Client: Which surface of the Caulobacter toxin RelE3 does this nanobody cover?

The target sequence is: MKSVELGPRARRDLTKLRRWLLNRAPSAADRAIDLILSRAEQLAQHSDLGRRKSQNMRELYVSFGAHGYVLQYRVYPDAVVIARIRHSLERR

The starting binder is: QLQLVESGGGLVQAGGSMRLSCAASGSFQGIPYGWHRQAPGKQRELVAAIGFFRTKYDDSVKGRFTISRDNTKNTVYLQMNSLKVEDTAVYYCARLGVLTLTADYWGQGTQVTVSS

The two are predicted to dock like this:
């Protein structure tokens, strides 16, 4: 079982995303953040869930209603490090 | 490898204060940490957790205990004020999951004993 860590850019991404959601859909903001973190936590045991995008980089799509999010992460022997958290409307 | 080393425990009179420290080796800033305690004959229970957006406290310690972290020292603290005999336990530092705050790695523990 690997640890799951949010890297510095992913922490900033999540903060910005939460702020954006609070402005647009405040009743859904906490649910969306919890879903993103739930999917990240699954990578502790299932680090191959995401699609390989490059050397050591994977992407996991997270669906929330009409929205989507992408977790970009790296896999190490003992850890999964989330590098970025992006809104997926740009990636369809 | 991760190591969690607790310090700061000991004997204190009721009403007193104590600060526990937990030094973590390895990755620190992107991971939640917390404190659990185990009183004699009881199961280990969450005392406080520090995550990304919020802290969480057991109701029995709210207003008396404060969790904090120093990312430059890779250290998590538990400031315990207004201590009660009921706070007597072994206190464990733990690494937690990013959402569930479920412990996935434990320190060795430090004894806190509160005398009346």
């Amino acid at each position: 079982m690997k640890s799951v860590e949010l890297g510095p850019r992913a922490r900033r991404d999540l903060t910005k995303l939460r702020r954006w959601l609070l402005n647009r859909a405040p009743s859904a903001a906490d649910r969306a953040i919890d879903l993103i973190l739930s999917r990240a936590e699954q990578l502790a045991q299932h680090s191959d869930l995401g699609r390989r995008k490059s050397q050591n980089m994977r992407e996991l799509y997270v669906s929330f209603g009409a929205h989507g999010y992408v977790l970009q992460y790296r896999v190490y022997p003992d850890a999964v490090v989330i590098a970025r958290i992006r809104h997926s409307l740009e990636r369809r | 490898q991760l190591q969690l080393v607790e310090s700061g425990g000991g004997l204190v009179q009721a009403g007193g204060s104590m600060r526990l420290s937990c030094a973590a080796s390895g990755s620190f800033q992107g991971i939640p940490y917390g404190w659990h305690r185990q009183a004699p004959g009881k199961q280990r229970e969450l005392v406080a957790a520090i995550g990304f957006f919020r802290t969480k406290y057991d109701d029995s310690v709210k207003g008396r205990f404060t969790i904090s972290r120093d990312n430059t020292k890779n250290t998590v603290y538990l400031q315990m004020n207004s201590l009660k005999v009921e706070d007597t336990a072994v206190y464990y530092c733990a690494r937690l999951g990013v959402l569930t705050l479920t412990a996935d790695y434990w320190g060795q523990g430090t004894q806190v004993t509160v005398s009346s």

Consultant: It covers a strand, from target Ser3 to Leu6, and neighbouring helical surfaces spanning Arg11 to Arg18 and Ile33 to Glu41. The binder's CDR1 lies along the strand, CDR2 mainly faces the helices, and CDR3 reaches target Val4 and the region around Glu41. Numbering is sequential along each chain, with no antibody scheme. All the structures and effects here are computed predictions, untested by experiment.

Client: What happens to affinity when Arg95Ser is introduced into the binder?

Consultant: Predicted affinity falls sharply. Binder Arg95, in CDR3, only grazes target Ser3, and the serine variant has no reliable pose. So slight a contact doesn't explain the loss. The starting binder remains the working design.

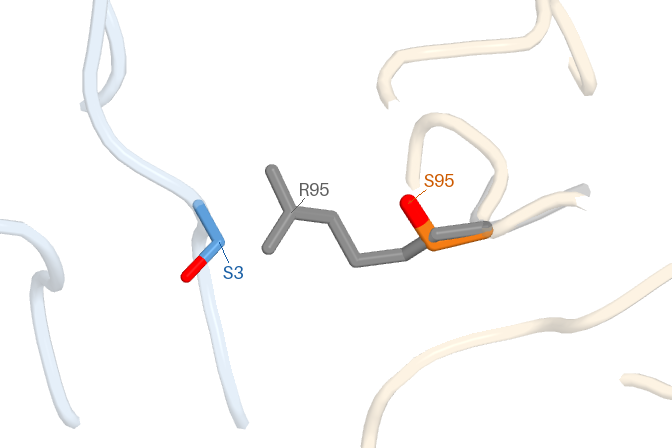
Arg95Ser near target Ser3, with the old side chain in gray, the new one in orange and the target in blue. These views use one predicted model apiece and draw its polar contacts as dashes; a bond that most other predictions lack is treated as absent in the text.

Client: Does Thr100Asn do anything to binding at all?

Consultant: Yes, it is predicted to weaken it, so threonine stays. Binder Thr100, in CDR3, rests against target Glu41 and hydrogen-bonds to it through both backbone and side chain. The variant's placement is uncertain, but a longer amide may be unable to reproduce the hydroxyl's geometry.

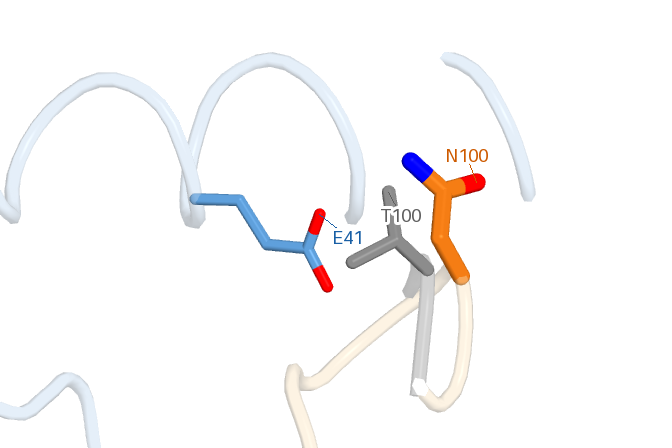
Thr100Asn beside target Glu41.

Client: Will the target be bound less tightly after Phe52Asn?

Consultant: Yes, far less tightly in the model, and the edit is dropped. Binder Phe52, in CDR2, lies against target Leu6 and Arg11. No dependable pose emerges with asparagine. A small polar group is probably a poor partner for leucine and the hydrocarbon stem of arginine.

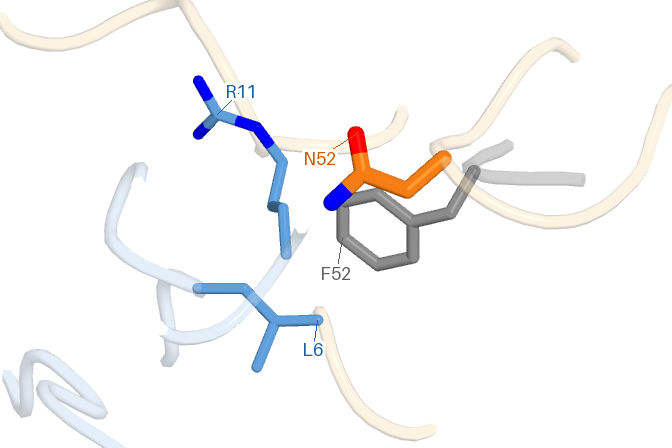
Phe52Asn laid onto the earlier design's pose, with target Leu6 and Arg11.

Client: Does Thr100Tyr make this binder stickier?

Consultant: No, it is expected to be less sticky, so threonine stays again. Tyrosine has a hydroxyl too, but holds it much farther from the backbone. With no trustworthy pose, I can only infer that the ring is too bulky for the close hydrogen bonding to target Glu41.

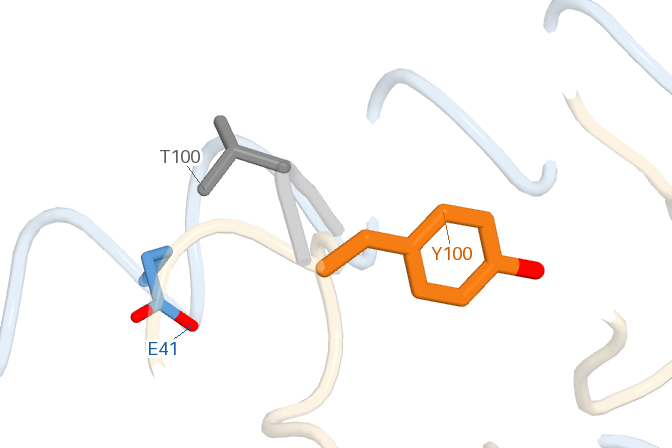
Thr100Tyr beside target Glu41.

Client: For Gly30Phe, which way does binding move?

Consultant: Downward: modelled binding deteriorates, and glycine is retained. Binder Gly30, in CDR1, forms a backbone-to-backbone hydrogen bond with target Leu6. The variant cannot be placed with confidence. Glycine allows close approach and unusual backbone angles, and a large ring could interfere with either.

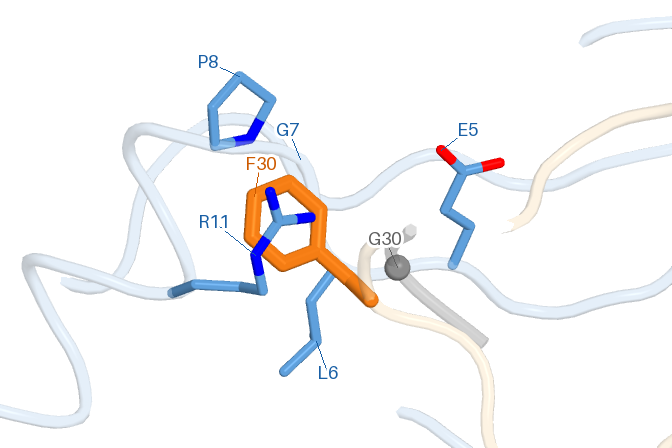
Gly30Phe laid onto the earlier design's pose, with target Glu5, Leu6, Gly7, Pro8 and Arg11.

Client: Can you tell me whether Gln29Trp improves or worsens binding?

Consultant: It worsens predicted binding and is set aside. Binder Gln29, in CDR1, hydrogen-bonds to target Arg11. Tryptophan lacks the oxygen that lets glutamine accept a bond from arginine, and it needs more room. Either could matter, though the variant's pose is unresolved.

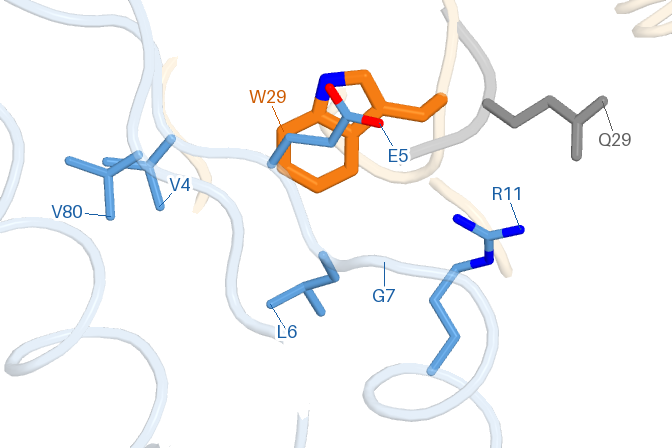
Gln29Trp laid onto the earlier design's pose, with target residues including Glu5, Leu6 and Arg11.

Client: What happens to affinity with Phe52Tyr?

Consultant: Computed affinity falls steeply, so phenylalanine stays. The edit adds only a hydroxyl to the ring that meets target Leu6 and Arg11, yet no convincing pose results. The site may lack room for that group, or bury it without a hydrogen-bonding partner. Together with asparagine, this suggests polarity is unwelcome here.

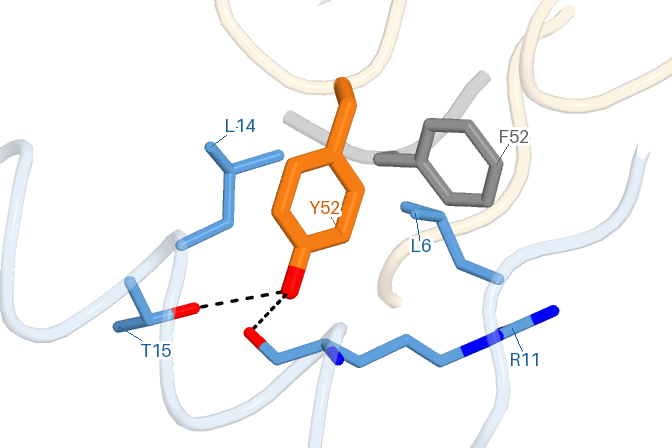
Phe52Tyr among target Leu6, Arg11, Leu14 and Thr15.

Client: Does Thr100Ser have any effect on binding?

Consultant: Yes, it strengthens predicted binding, and Ser100 enters the working design. Serine keeps the backbone and side-chain hydrogen bonds to target Glu41, while threonine's packing against that residue disappears. Given asparagine and tyrosine, the position seems to favor a compact hydroxyl, with even threonine's methyl possibly in the way.

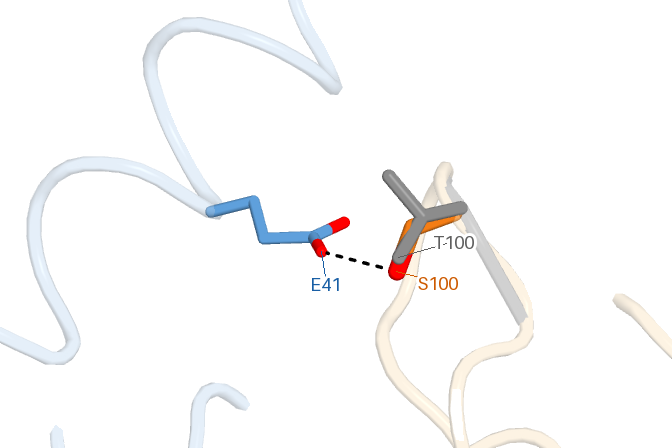
Thr100Ser beside target Glu41.

Client: Will the target be held less tightly after Ile31Tyr?

Consultant: Yes, the prediction is a much looser hold than the working design's, so isoleucine remains. Binder Ile31, in CDR1, sits against target Glu5 on the strand. The tyrosine variant has no settled pose; its longer ring might crowd the strand or distort the loop.

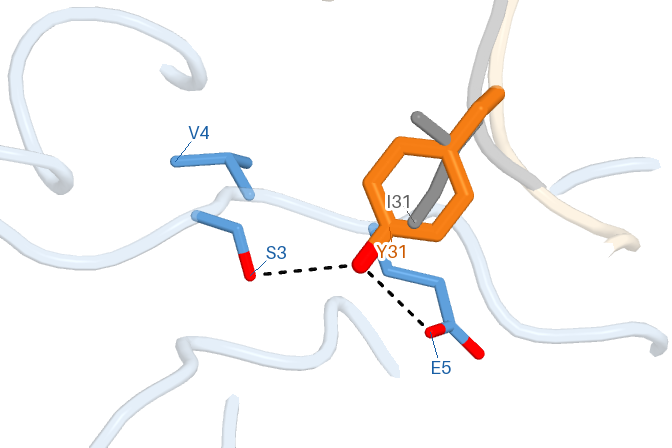
Ile31Tyr alongside target Ser3, Val4 and Glu5.

Client: Does Leu101Phe make the binder stickier?

Consultant: Yes, stickier in the model, and Phe101 joins Ser100 in the working design. Neither leucine nor phenylalanine at this CDR3 position touches the target consistently, so the contacts offer no explanation. An effect on the loop's own shape is possible.

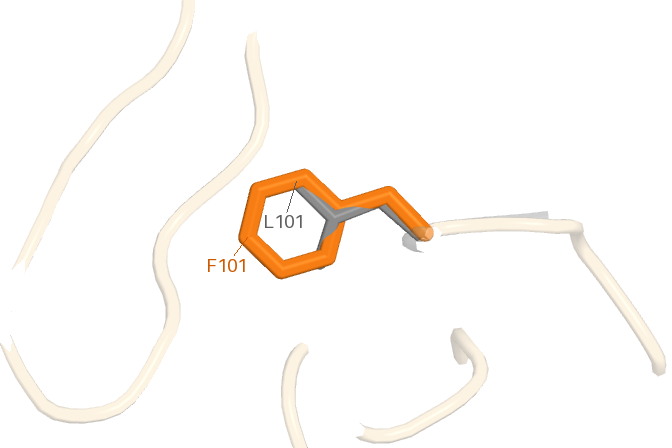
Leu101Phe, with no target residue close enough to be drawn.

Client: In which direction does binding change, if any, with Leu99Ala?

Consultant: Upward: predicted binding improves, and Ala99 is carried forward too. Binder Leu99, in CDR3, lies against target Asp34, Leu37 and Ser38. Alanine gives up Asp34, keeps Leu37 and Ser38, and now nestles against target Glu41 while preserving its backbone hydrogen bond there. A smaller side chain may let the loop sit more snugly on the helix.

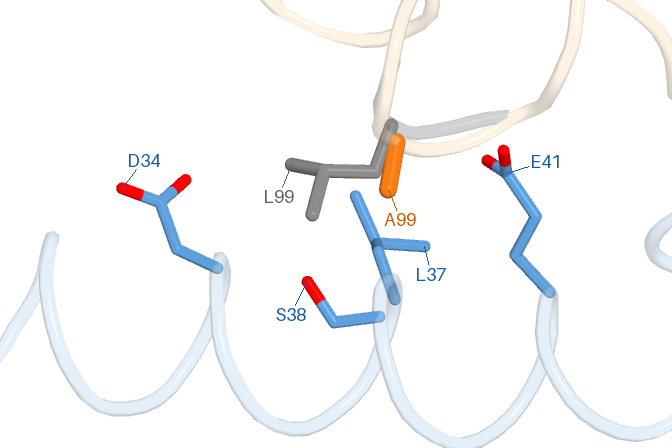
Leu99Ala with target Asp34, Leu37, Ser38 and Glu41.

Client: Does Val98Asn improve or worsen binding?

Consultant: It greatly worsens modelled binding and is not kept. In the working design, CDR3's Val98 contacts target Val4, Leu37 and Glu41. Asparagine keeps the backbone hydrogen bond to Glu41 and adds a bond to the backbone of Val4, but loses valine's packing. Binder Phe52 also parts from target Leu37, and binder Ala99 stops resting against Glu41. The new bond apparently cannot make up for the lost nonpolar fit.

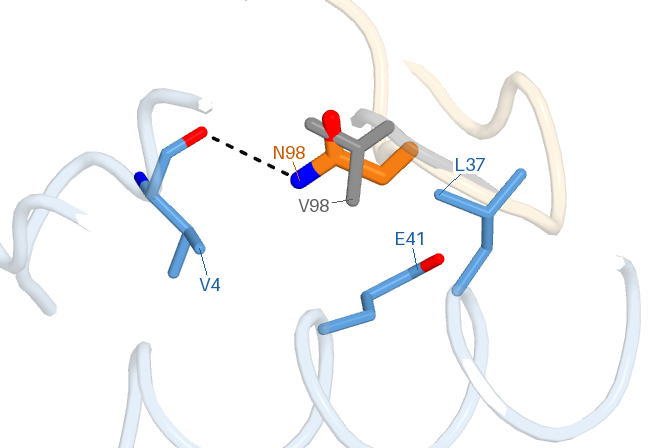
Val98Asn with target Val4, Leu37 and Glu41.

Client: What happens to affinity when Phe53Asp is introduced?

Consultant: It is predicted to fall a long way, so Phe53 stays. This CDR2 ring lies across target Leu14, Thr15, Arg18 and Ile33. Aspartate trades all that for a salt bridge with Arg18, and binder Phe52 and Val98 both lose target Leu37. Covering this patch seems to be worth much more than pairing with its charge.

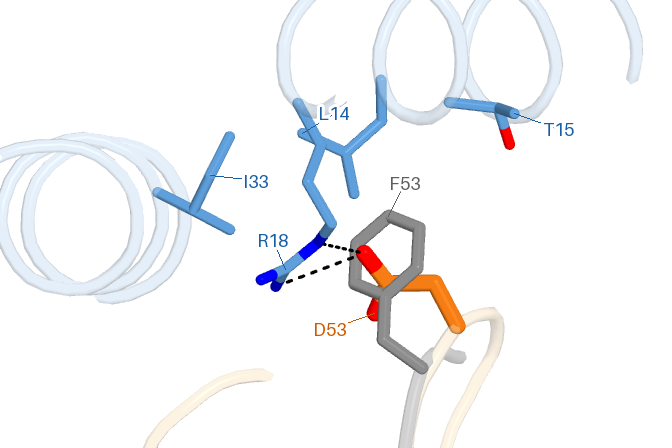
Phe53Asp with target Leu14, Thr15, Arg18 and Ile33.

Client: Does Phe52Leu do anything to binding?

Consultant: Yes, it weakens computed binding, and the working design is unchanged. Binder Phe52 now touches target Leu6 and Leu37, whereas leucine reaches only Leu6. The setback is milder than with asparagine or tyrosine, although those trials use an earlier design. Nonpolar character probably helps, with the ring supplying extra reach.

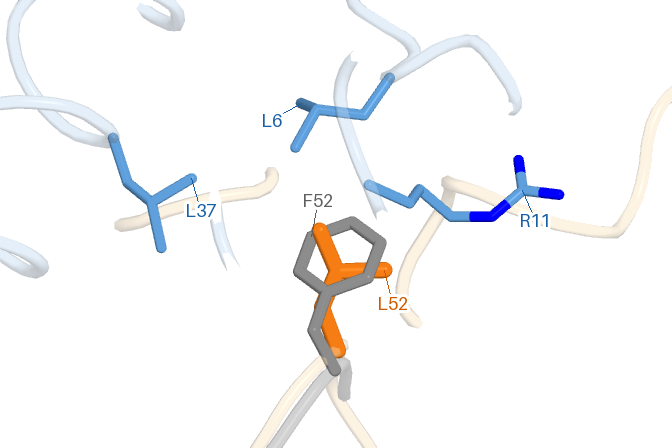
Phe52Leu with target Leu6, Arg11 and Leu37.

Client: Will the target be bound less tightly after Phe53Ser?

Consultant: Yes, far less tightly by prediction, so the edit is discarded. Serine merely brushes target Arg18 and leaves Leu14, Thr15 and Ile33 behind. Binder Phe52 picks up target Leu14 and Thr15, but both it and binder Val98 lose target Leu37. As with aspartate, removing the ring appears to unsettle its neighbours too.

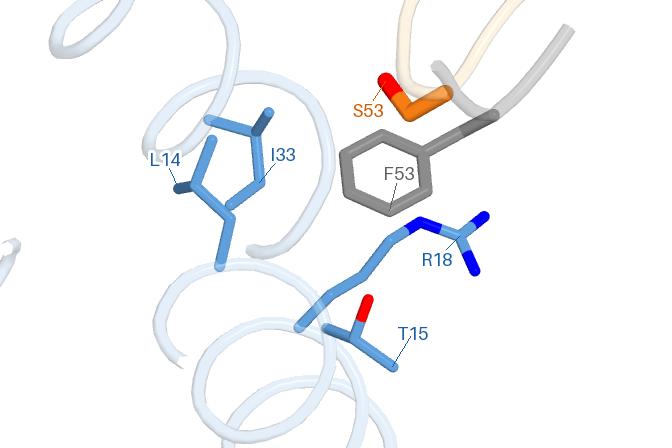
Phe53Ser with target Leu14, Thr15, Arg18 and Ile33.

Client: Does Arg95Leu make the binder stickier?

Consultant: No, it is modelled as much less sticky, and arginine stays. Like serine, leucine yields no credible pose, and the glancing contact with target Ser3 cannot account for that. Since both a small polar and a larger nonpolar replacement fare badly, arginine may help organize the binder itself.

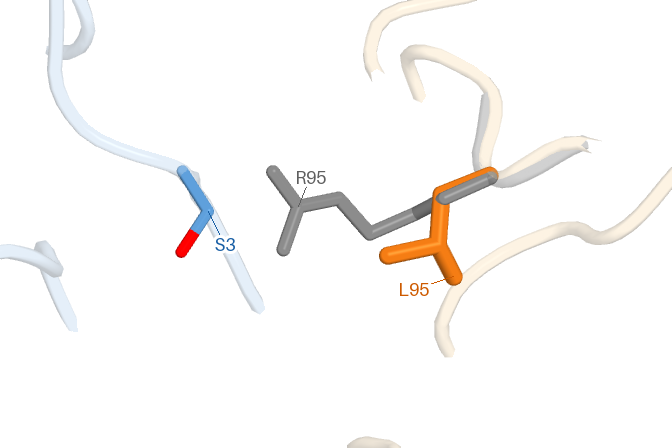
Arg95Leu laid onto the earlier design's pose, with target Ser3.

Client: For Ala99Ser, what is the direction of any change in binding?

Consultant: Neither direction: predicted binding is about the same, so the working design keeps alanine. Serine sits against the same target residues, Leu37, Ser38 and Glu41, and retains the backbone hydrogen bond to Glu41. Set beside leucine, this suggests that small size matters more here than polarity.

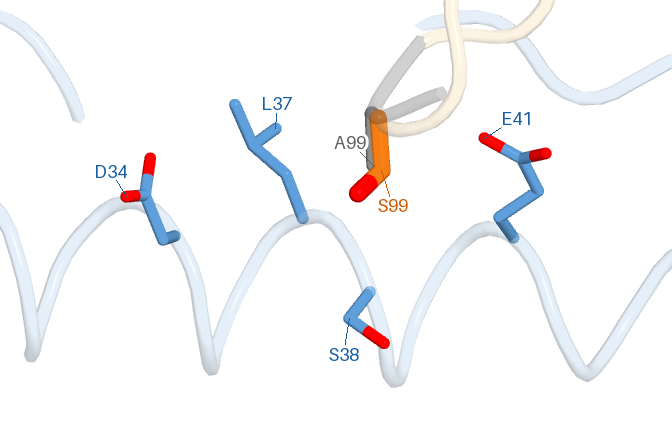
Ala99Ser with target Asp34, Leu37, Ser38 and Glu41.

Client: Which design ranks highest overall?

Consultant: The Leu99Ala/Thr100Ser/Leu101Phe variant. Its predicted binding is far better than the starting binder's, and its interface is modelled with confidence.

Its sequence is: QLQLVESGGGLVQAGGSMRLSCAASGSFQGIPYGWHRQAPGKQRELVAAIGFFRTKYDDSVKGRFTISRDNTKNTVYLQMNSLKVEDTAVYYCARLGVASFTADYWGQGTQVTVSS

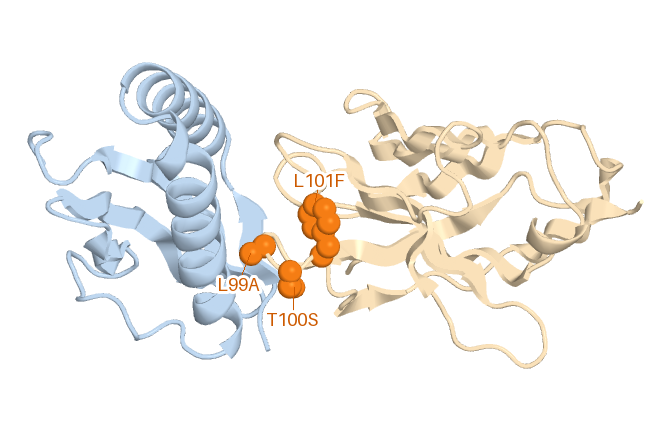
The whole final complex, with the target in pale blue, the binder in pale orange and the Leu99Ala/Thr100Ser/Leu101Phe side chains as orange spheres.

Client: So what does this target want from a binder?

Consultant: The predictions favor a nonpolar core: binder Phe52 against target Leu6 and Leu37, binder Phe53 across target Leu14, Thr15, Arg18 and Ile33, and binder Val98 against target Val4, Leu37 and Glu41. Beside it, binder positions 98 to 100 hydrogen-bond to target Glu41 through the backbone, with alanine or serine preferred at 99 and serine at 100.

In CDR1, they favor keeping Gln29 for its bond to target Arg11, Gly30 for backbone pairing with target Leu6, and Ile31 against target Glu5. Binder Ser27 also bonds to Glu5, but no trial varies it. Binder Arg95 and Phe101 are preferred for reasons the contacts don't reveal.

They argue against bulky aromatics at binder positions 29 to 31, larger side chains at 99 and 100, and replacing Arg95. They strongly disfavor the polar substitutions at 52, 53 and 98, even where one brings a new hydrogen bond or salt bridge.